Changing a nanobody against a YgjP-like metallopeptidase domain

The target was a YgjP-like metallopeptidase domain-containing protein from Gammaproteobacteria.

Target sequence: MFDRRLHALLEQTLWVADEPPLRIQTMQTQWGSCSPNGRITLNPHLVKTPRECIDYVILHELCHIAEHNHSERFYRLLTQVMPHWEKVKARLDGMAALVLSGLPKLDND

Starting nanobody, numbered sequentially along the chain: QVQLVESGGGLVQAGDSLRLSCAASGRYDDLIAMGWFRQAPGKERERVASIDSRGGSTDYADSVKGRFTISRDNAKRTLYLQMNTLKPEDTAVYYCAALDQNMLLYWGQGTQVTVSS

The predicted pose of the binder on its target:
């Protein structure tokens, strides 16, 4: 499932040249992360959320390949590829207590 | 700050070749990546090929590998897509795209490619 969504979303990006390595790992406080070398880690509990939330987390991490920090440039890129991401993030945040024990954020950088 | 204009589309038969061009103007040196996307009727736009600012690193969609070649000529500020062995499923509007160092995405208006059987 996550592999299929990653492949589909990669077709919508310009900046990701090679498919990034994907790791599935339970995390207590995050839905996903992106390492400095471009490895994407997704929380398996993300499967319990709507497809749009899964896509948001993956796109968020794909944007970190181009811009590591949550800078103005990062949000500029994210908004261009997912204009309504703020509503999706709010939905995901609202589900956190039900799905993850104490989960706050997508990525703490 | 960058404008992209595609050309070279048209109607061809299966097995034919076409070469698309994308003329870039404005702050070309700010670009960190360029590429070609396509959108067939009723489908989402998909990346076909991409190339980095130096022209050394390229990537292709699986459906076009071995048939399409992306290249850029920085002196002419032009991106190319050589499309060989065209198939009816390659029929789409082809868009040139670019990303600059400020994370701004630019799109051309598109050029139609139609491949008849």
């Amino acid at each position: 499932m996550f592999d299929r969504r990653l492949h589909a979303l990669l077709e919508q990006t310009l900046w990701v040249a090679d498919e990034p390595p994907l790791r599935i790992q339970t995390m207590q406080t995050q839905w996903g992360s992106c390492s400095p070398n471009g490895r994407i880690t997704l929380n398996p509990h993300l499967v319990k959320t709507p497809r749009e939330c899964i896509d948001y987390v993956i796109l968020h991490e794909l944007c970190h390949i181009a811009e590591h920090n949550h800078s103005e440039r990062f949000y500029r890129l994210l908004t261009q590829v997912m204009p309504h991401w703020e509503k999706v993030k709010a939905r995901l945040d609202g589900m956190a207590a039900l799905v993850l024990s104490g989960l706050p954020k997508l990525d703490n950088d | 700050q960058v404008q992209l204009v595609e050309s070279g589309g048209g109607l061809v038969q299966a097995g034919d070749s076409l070469r698309l061009s994308c003329a870039a103007s404005g702050r070309y040196d700010d670009l960190i990546a360029m590429g070609w996307f396509r959108q067939a009727p009723g489908k989402e736009r998909e990346r076909v090929a991409s190339i980095d600012s130096r022209g050394g690193s390229t990537d292709y969609a699986d459906s076009v590998k071995g048939r399409f070649t992306i290249s850029r000529d920085n002196a002419k500020r032009t991106l190319y897509l050589q499309m060989n062995t065209l198939k009816p499923e390659d029929t789409a509007v082809y868009y040139c795209a670019a990303l600059d160092q400020n994370m701004l995405l630019y799109w051309g208006q598109g050029t139609q490619v139609t491949v008849s059987s």

All structures and effects on binding were computed with a model, and none was measured.

Design 1. The changes p.Ala33Ser/p.Asp59Leu/p.Leu99Thr put the nanobody far behind the starting design in the prediction. Its Ala33 and Leu99 had rested against target Leu14 and Trp15, respectively, while Asp59 lay against target Ala17. The variant could not be placed reliably on the target. More polar side chains at 33 and 99 may have suited that hydrophobic loop poorly, but no single change could be blamed.

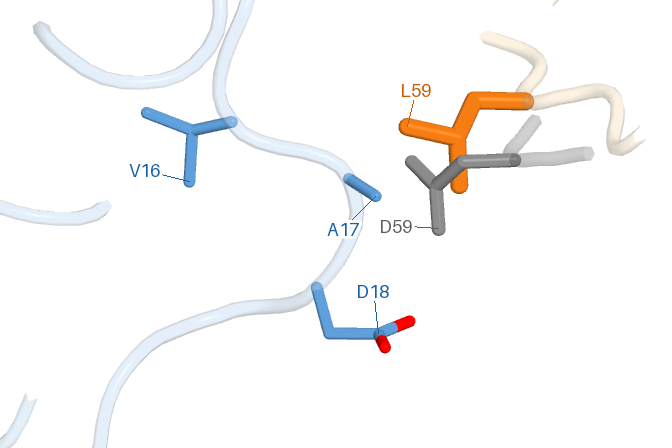
The change p.Asp59Leu beside target Val16, Ala17 and Asp18, with the old side chain gray, the new one orange and target residues blue. Each close-up shows one of several predicted models, with close polar atoms joined by dashes; the text counts only contacts that most of the models share.

Design 2. With p.Asn102Trp/p.Met103Glu, the nanobody was greatly inferior by the score. In CDR3, Asn102 had made a backbone hydrogen bond with target Arg76, and Met103 had nestled against target Arg73 and Leu77. No dependable binding arrangement emerged. Burying a carboxylate beside a leucine could have been costly, as could the bulk of tryptophan.

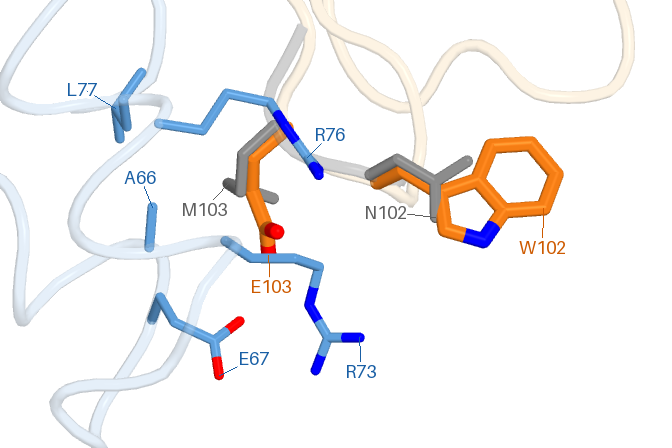
The changes p.Asn102Trp/p.Met103Glu, overlaid on the earlier pose, with target Ala66, Glu67, Arg73, Arg76 and Leu77.

Design 3. The combination p.Met34Phe/p.Ala98Leu/p.Asn102Glu was predicted to be very harmful. Binder Met34 and Ala98 had only grazed target Leu14, and Asn102 had bonded to target Arg76. Glutamate might seem a natural partner for arginine, but the model found no convincing complex. The larger residues at 34 and 98 could equally have been responsible.

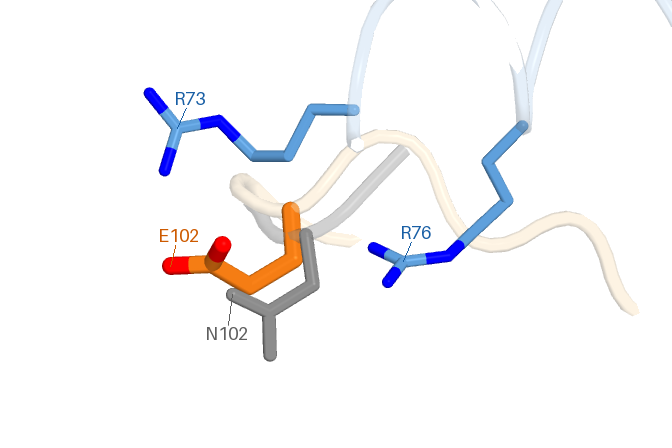
The change p.Asn102Glu, overlaid on the earlier pose, with target Arg73 and Arg76.

Design 4. In CDR2, p.Ser50Tyr came out level with the starting design. Serine had scarcely reached target Leu14, whereas the tyrosine ring lay against both Leu14 and Ala17. Binder Leu99 also gained contact with Leu14 as Ala33 lost it, Arg47 bonded to the target's Ala17 backbone, and Met103 reached target Glu67. The site evidently had room for a ring, but the added contacts brought no predicted gain.

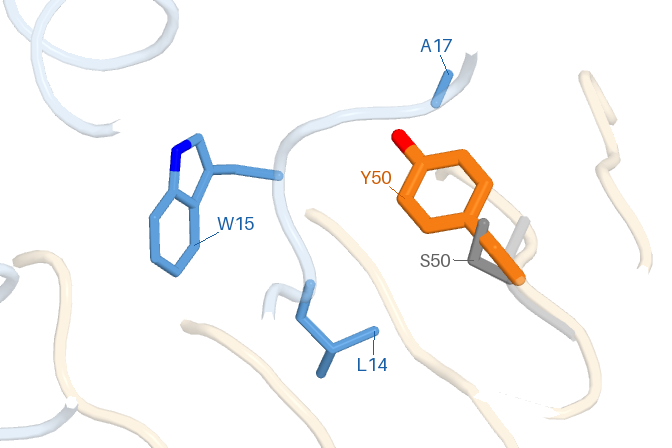
The change p.Ser50Tyr with target Leu14, Trp15 and Ala17.

Design 5. The single change p.Asp59Val came out ahead in the prediction. Aspartate at this CDR2 position had touched target Ala17 while sitting close to the similarly charged Asp18. Valine kept the Ala17 contact and carried no charge, so relief of repulsion was the likely explanation. This design became the running best, and Val59 was carried forward.

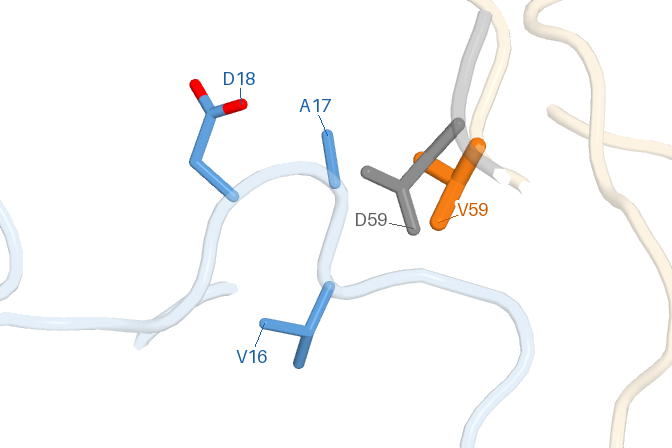
The change p.Asp59Val with target Val16, Ala17 and Asp18.

Design 6. By the score, p.Val59Glu was inferior to the running best. Glutamate still touched target Ala17, but it returned a negative charge to the vicinity of Asp18. Both acidic residues had now fared worse than valine, which strengthened the case for repulsion. Val59 stayed.

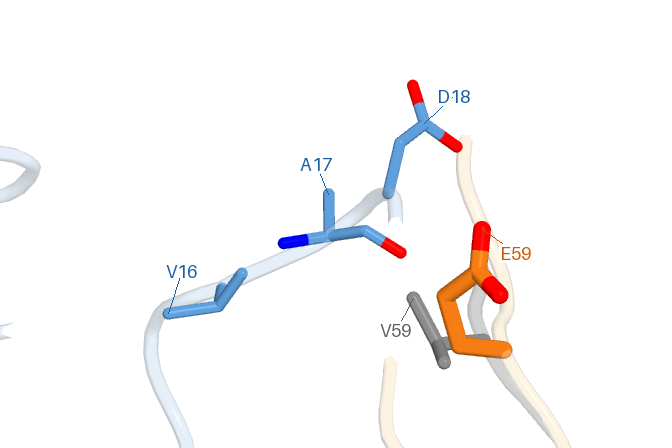
The change p.Val59Glu with target Val16, Ala17 and Asp18.

Design 7. The change p.Ser53Pro was predicted to be harmless, though no more than that. Neither serine nor proline at this CDR2 position made a consistent contact with the target. Proline restricts the backbone, but the loop apparently tolerated it. Ser53 was retained.

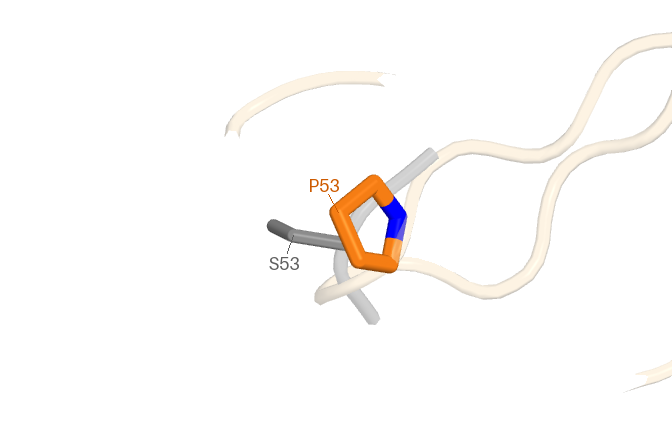
The change p.Ser53Pro, with no target residue near enough to be drawn.

Design 8. Together, p.Ala33Tyr/p.Gly35Ser/p.Ala98Tyr fell far behind the running best in the prediction. In CDR1, Tyr33 reached target Trp15 as well as Leu14, and Ser35 pressed against Leu14, which glycine had only brushed. Tyr98 remained as marginal as alanine, while binder Leu99 gained contact with Leu14. These contacts did not explain the loss, although enlarging three small residues at once may have strained the nanobody.

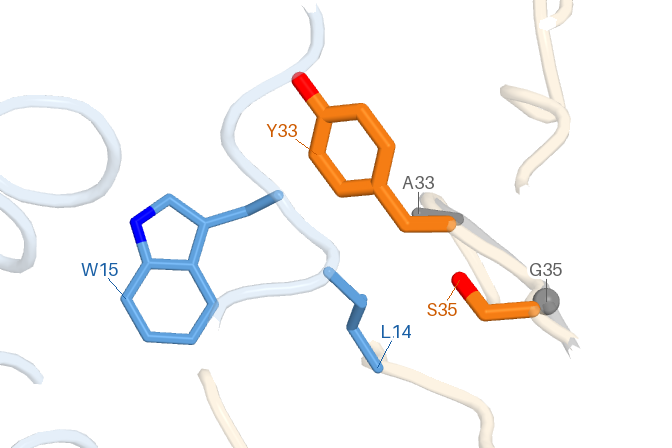
The changes p.Ala33Tyr/p.Gly35Ser with target Leu14 and Trp15.

Design 9. The prediction was essentially unchanged by p.Ala98Gly. Alanine and glycine in this CDR3 position both made only glancing contact with target Leu14, so the methyl group seemed to contribute little. The running best kept Ala98.

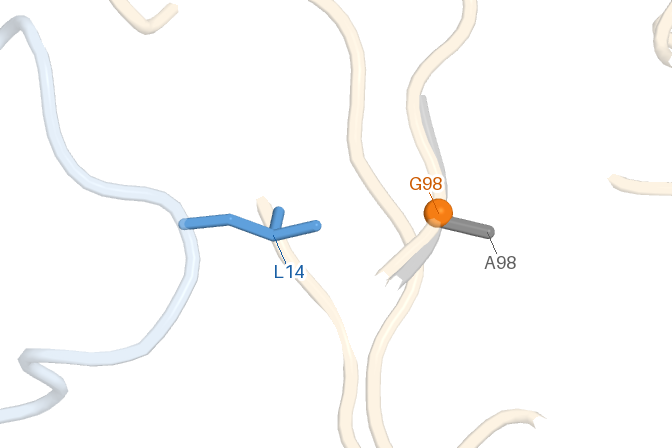
The change p.Ala98Gly with target Leu14.

Design 10. The pair p.Met103Leu/p.Leu104Thr was superior by the score. Leu103 preserved methionine's contacts with target Arg73 and Leu77 and its backbone hydrogen bond with Gln80, and also reached Ala66. Thr104 only skimmed target Arg76 and Gln80, where leucine had leaned on Arg76, and binder Gln101 gained a backbone hydrogen bond with Arg73. A branched hydrophobic side chain may have fitted this helical surface better at 103, though neither change was tested alone. Both entered the running best.

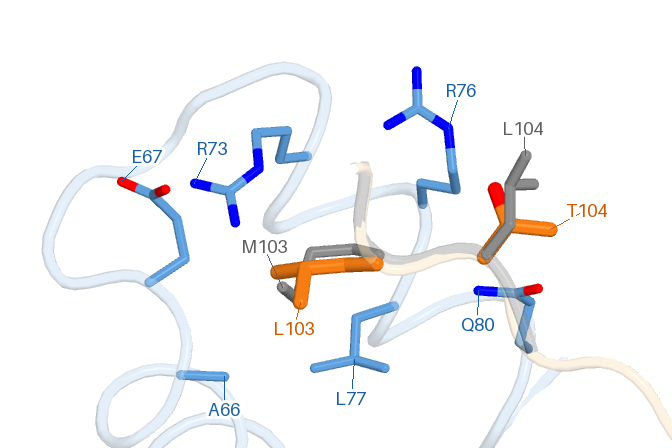
The changes p.Met103Leu/p.Leu104Thr with target Ala66, Glu67, Arg73, Arg76, Leu77 and Gln80.

Design 11. The model predicted p.Met34Phe/p.Leu103His to be strongly harmful. Phe34, like methionine, hardly reached target Leu14. His103 kept leucine's contacts, added target Glu67 and formed a hydrogen bond with Arg73, so lost contacts were not the explanation. Burying a polar ring may have cost more than the bond repaid. Alternatively, phenylalanine may have disturbed the nanobody's core, toward which position 34 usually points.

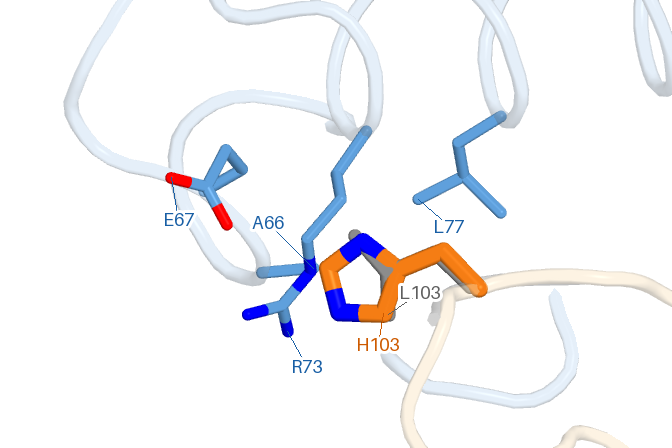
The change p.Leu103His with target Ala66, Glu67, Arg73 and Leu77.

Design 12. On its own, p.Ala97Ile came out behind in the prediction. Isoleucine at the base of CDR3 made fuller contact with target Leu14 than alanine had, but the binder's framework Phe37 lost touch with target Thr13. The larger side chain may have crowded the space around Leu14 and nudged the target loop aside. Ala97 stayed.

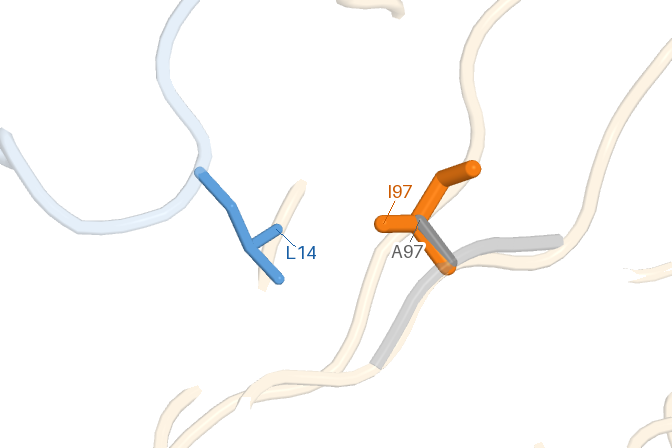
The change p.Ala97Ile with target Leu14.

Design 13. The changes p.Gly35Asn/p.Leu105Asp left the nanobody far inferior by the score. Binder Leu105 had bridged target Leu14 in the loop and Leu77 and Gln80 in a helix, while Gly35 had sat at the edge of Leu14. The model could no longer settle on a complex. A charge between two leucines was a plausible cause, although asparagine might also have crowded Leu14.

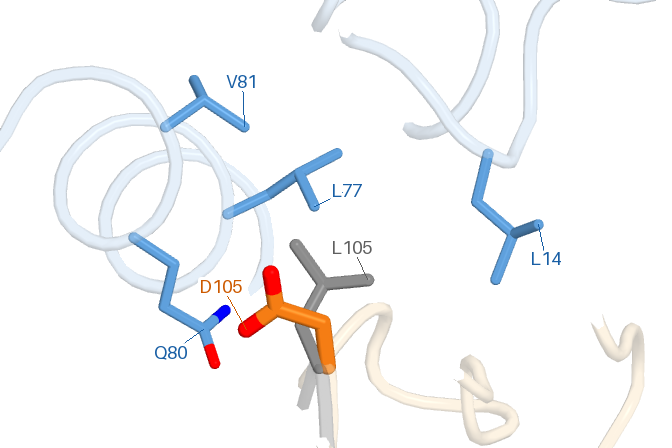
The change p.Leu105Asp, overlaid on the earlier pose, with target Leu14, Leu77, Gln80 and Val81.

Design 14. The combination p.Ser50Leu/p.Thr104Trp/p.Leu105Ile was predicted to be helpful. Leu50 covered target Leu14 and Ala17, and Trp104 lay against target Arg76 and Gln80, improving on the slight contacts of serine and threonine. Ile105 retained leucine's partners and its backbone hydrogen bond with Gln80. Binder Ala97 and Leu99 closed in on Leu14 as Ala33 let go, and Phe37 lost target Thr13. Better nonpolar packing may have produced the gain, but the credit could not be divided. All three changes joined the running best.

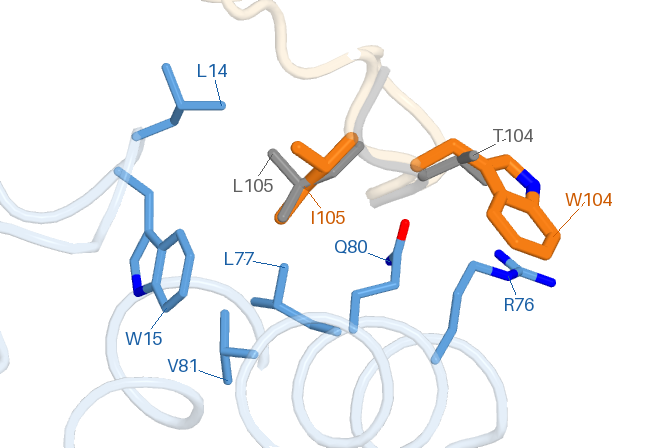
The changes p.Thr104Trp/p.Leu105Ile with target Leu14, Trp15, Arg76, Leu77, Gln80 and Val81.

Design 15. With p.Ala97Tyr/p.Leu103Tyr, the nanobody came out far behind in the prediction. Its Ala97 had fitted against target Leu14, and Leu103 among target Ala66, Arg73 and Leu77. The variant's position on the target was uncertain. Crowding at 97 would agree with the isoleucine result, but either ring could have been too large.

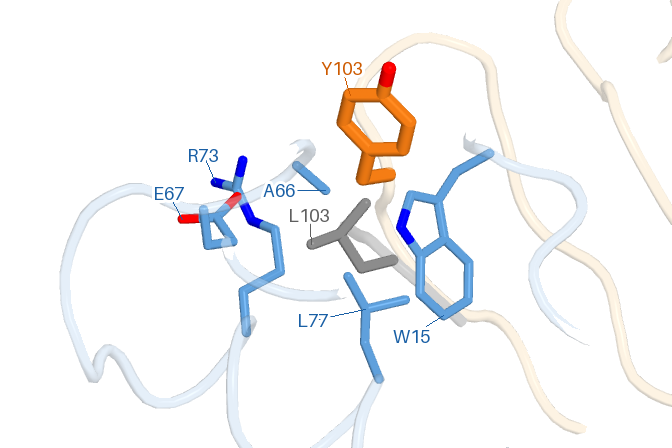
The change p.Leu103Tyr with target Trp15, Ala66, Glu67, Arg73 and Leu77.

Design 16. The change p.Trp104Ile was about equal to the running best by the score. Isoleucine still leaned on target Arg76 but gave up tryptophan's contact with Gln80. Neither that contact nor an aromatic ring therefore seemed essential. Trp104 was kept.

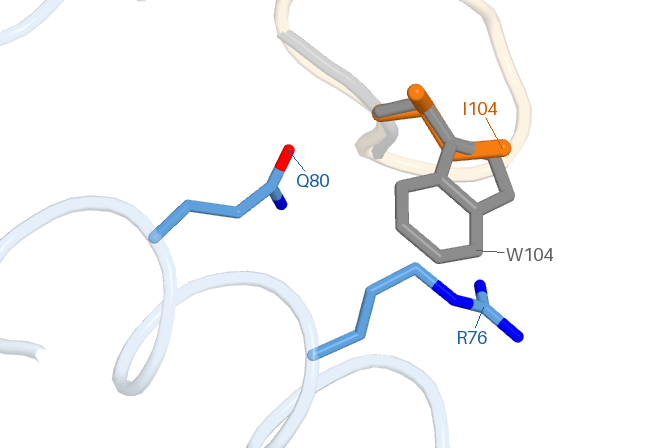
The change p.Trp104Ile with target Arg76 and Gln80.

Design 14 was the overall best, far ahead of the starting nanobody in the prediction and with a confidently modelled interface. Relative to the start, it carried p.Ser50Leu/p.Asp59Val/p.Met103Leu/p.Leu104Trp/p.Leu105Ile.

Final nanobody: QVQLVESGGGLVQAGDSLRLSCAASGRYDDLIAMGWFRQAPGKERERVALIDSRGGSTVYADSVKGRFTISRDNAKRTLYLQMNTLKPEDTAVYYCAALDQNLWIYWGQGTQVTVSS

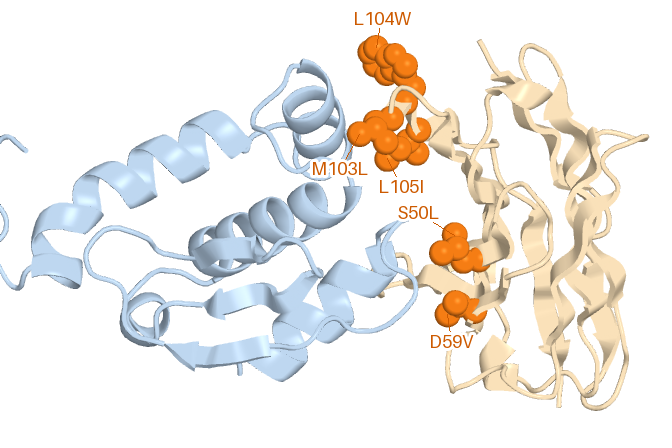
The whole final complex, with the target pale blue, the nanobody pale orange and side chains that differ from the start as orange spheres.

The predictions favored a binder that enclosed target Leu14 in nonpolar side chains, supplied by Phe37, Leu50, Ala97, Leu99 and Ile105. The binder's framework anchored the same stretch, with Glu44 hydrogen bonding to target Gln12 and Arg47 to the backbone of Glu11, Thr13, Val16 and Ala17. Binder Glu46 remained near the like-charged target Glu11, and was never varied. On the helical side, CDR3 residues 101 to 103 and 105 made backbone hydrogen bonds with target Arg73, Arg76 and Gln80.

Among side chains, the predictions favored uncharged valine at binder position 59, small alanine at 97, and aliphatic residues at 103 and 105, while tryptophan and isoleucine served equally at 104. The clearest things to avoid were an acid at 59, near target Asp18, and added bulk at 97. Polar or aromatic residues at 103, an acid at 105, replacements for Asn102 and larger residues at 33 to 35 or 98 also accompanied large predicted losses, though only in combination with other changes.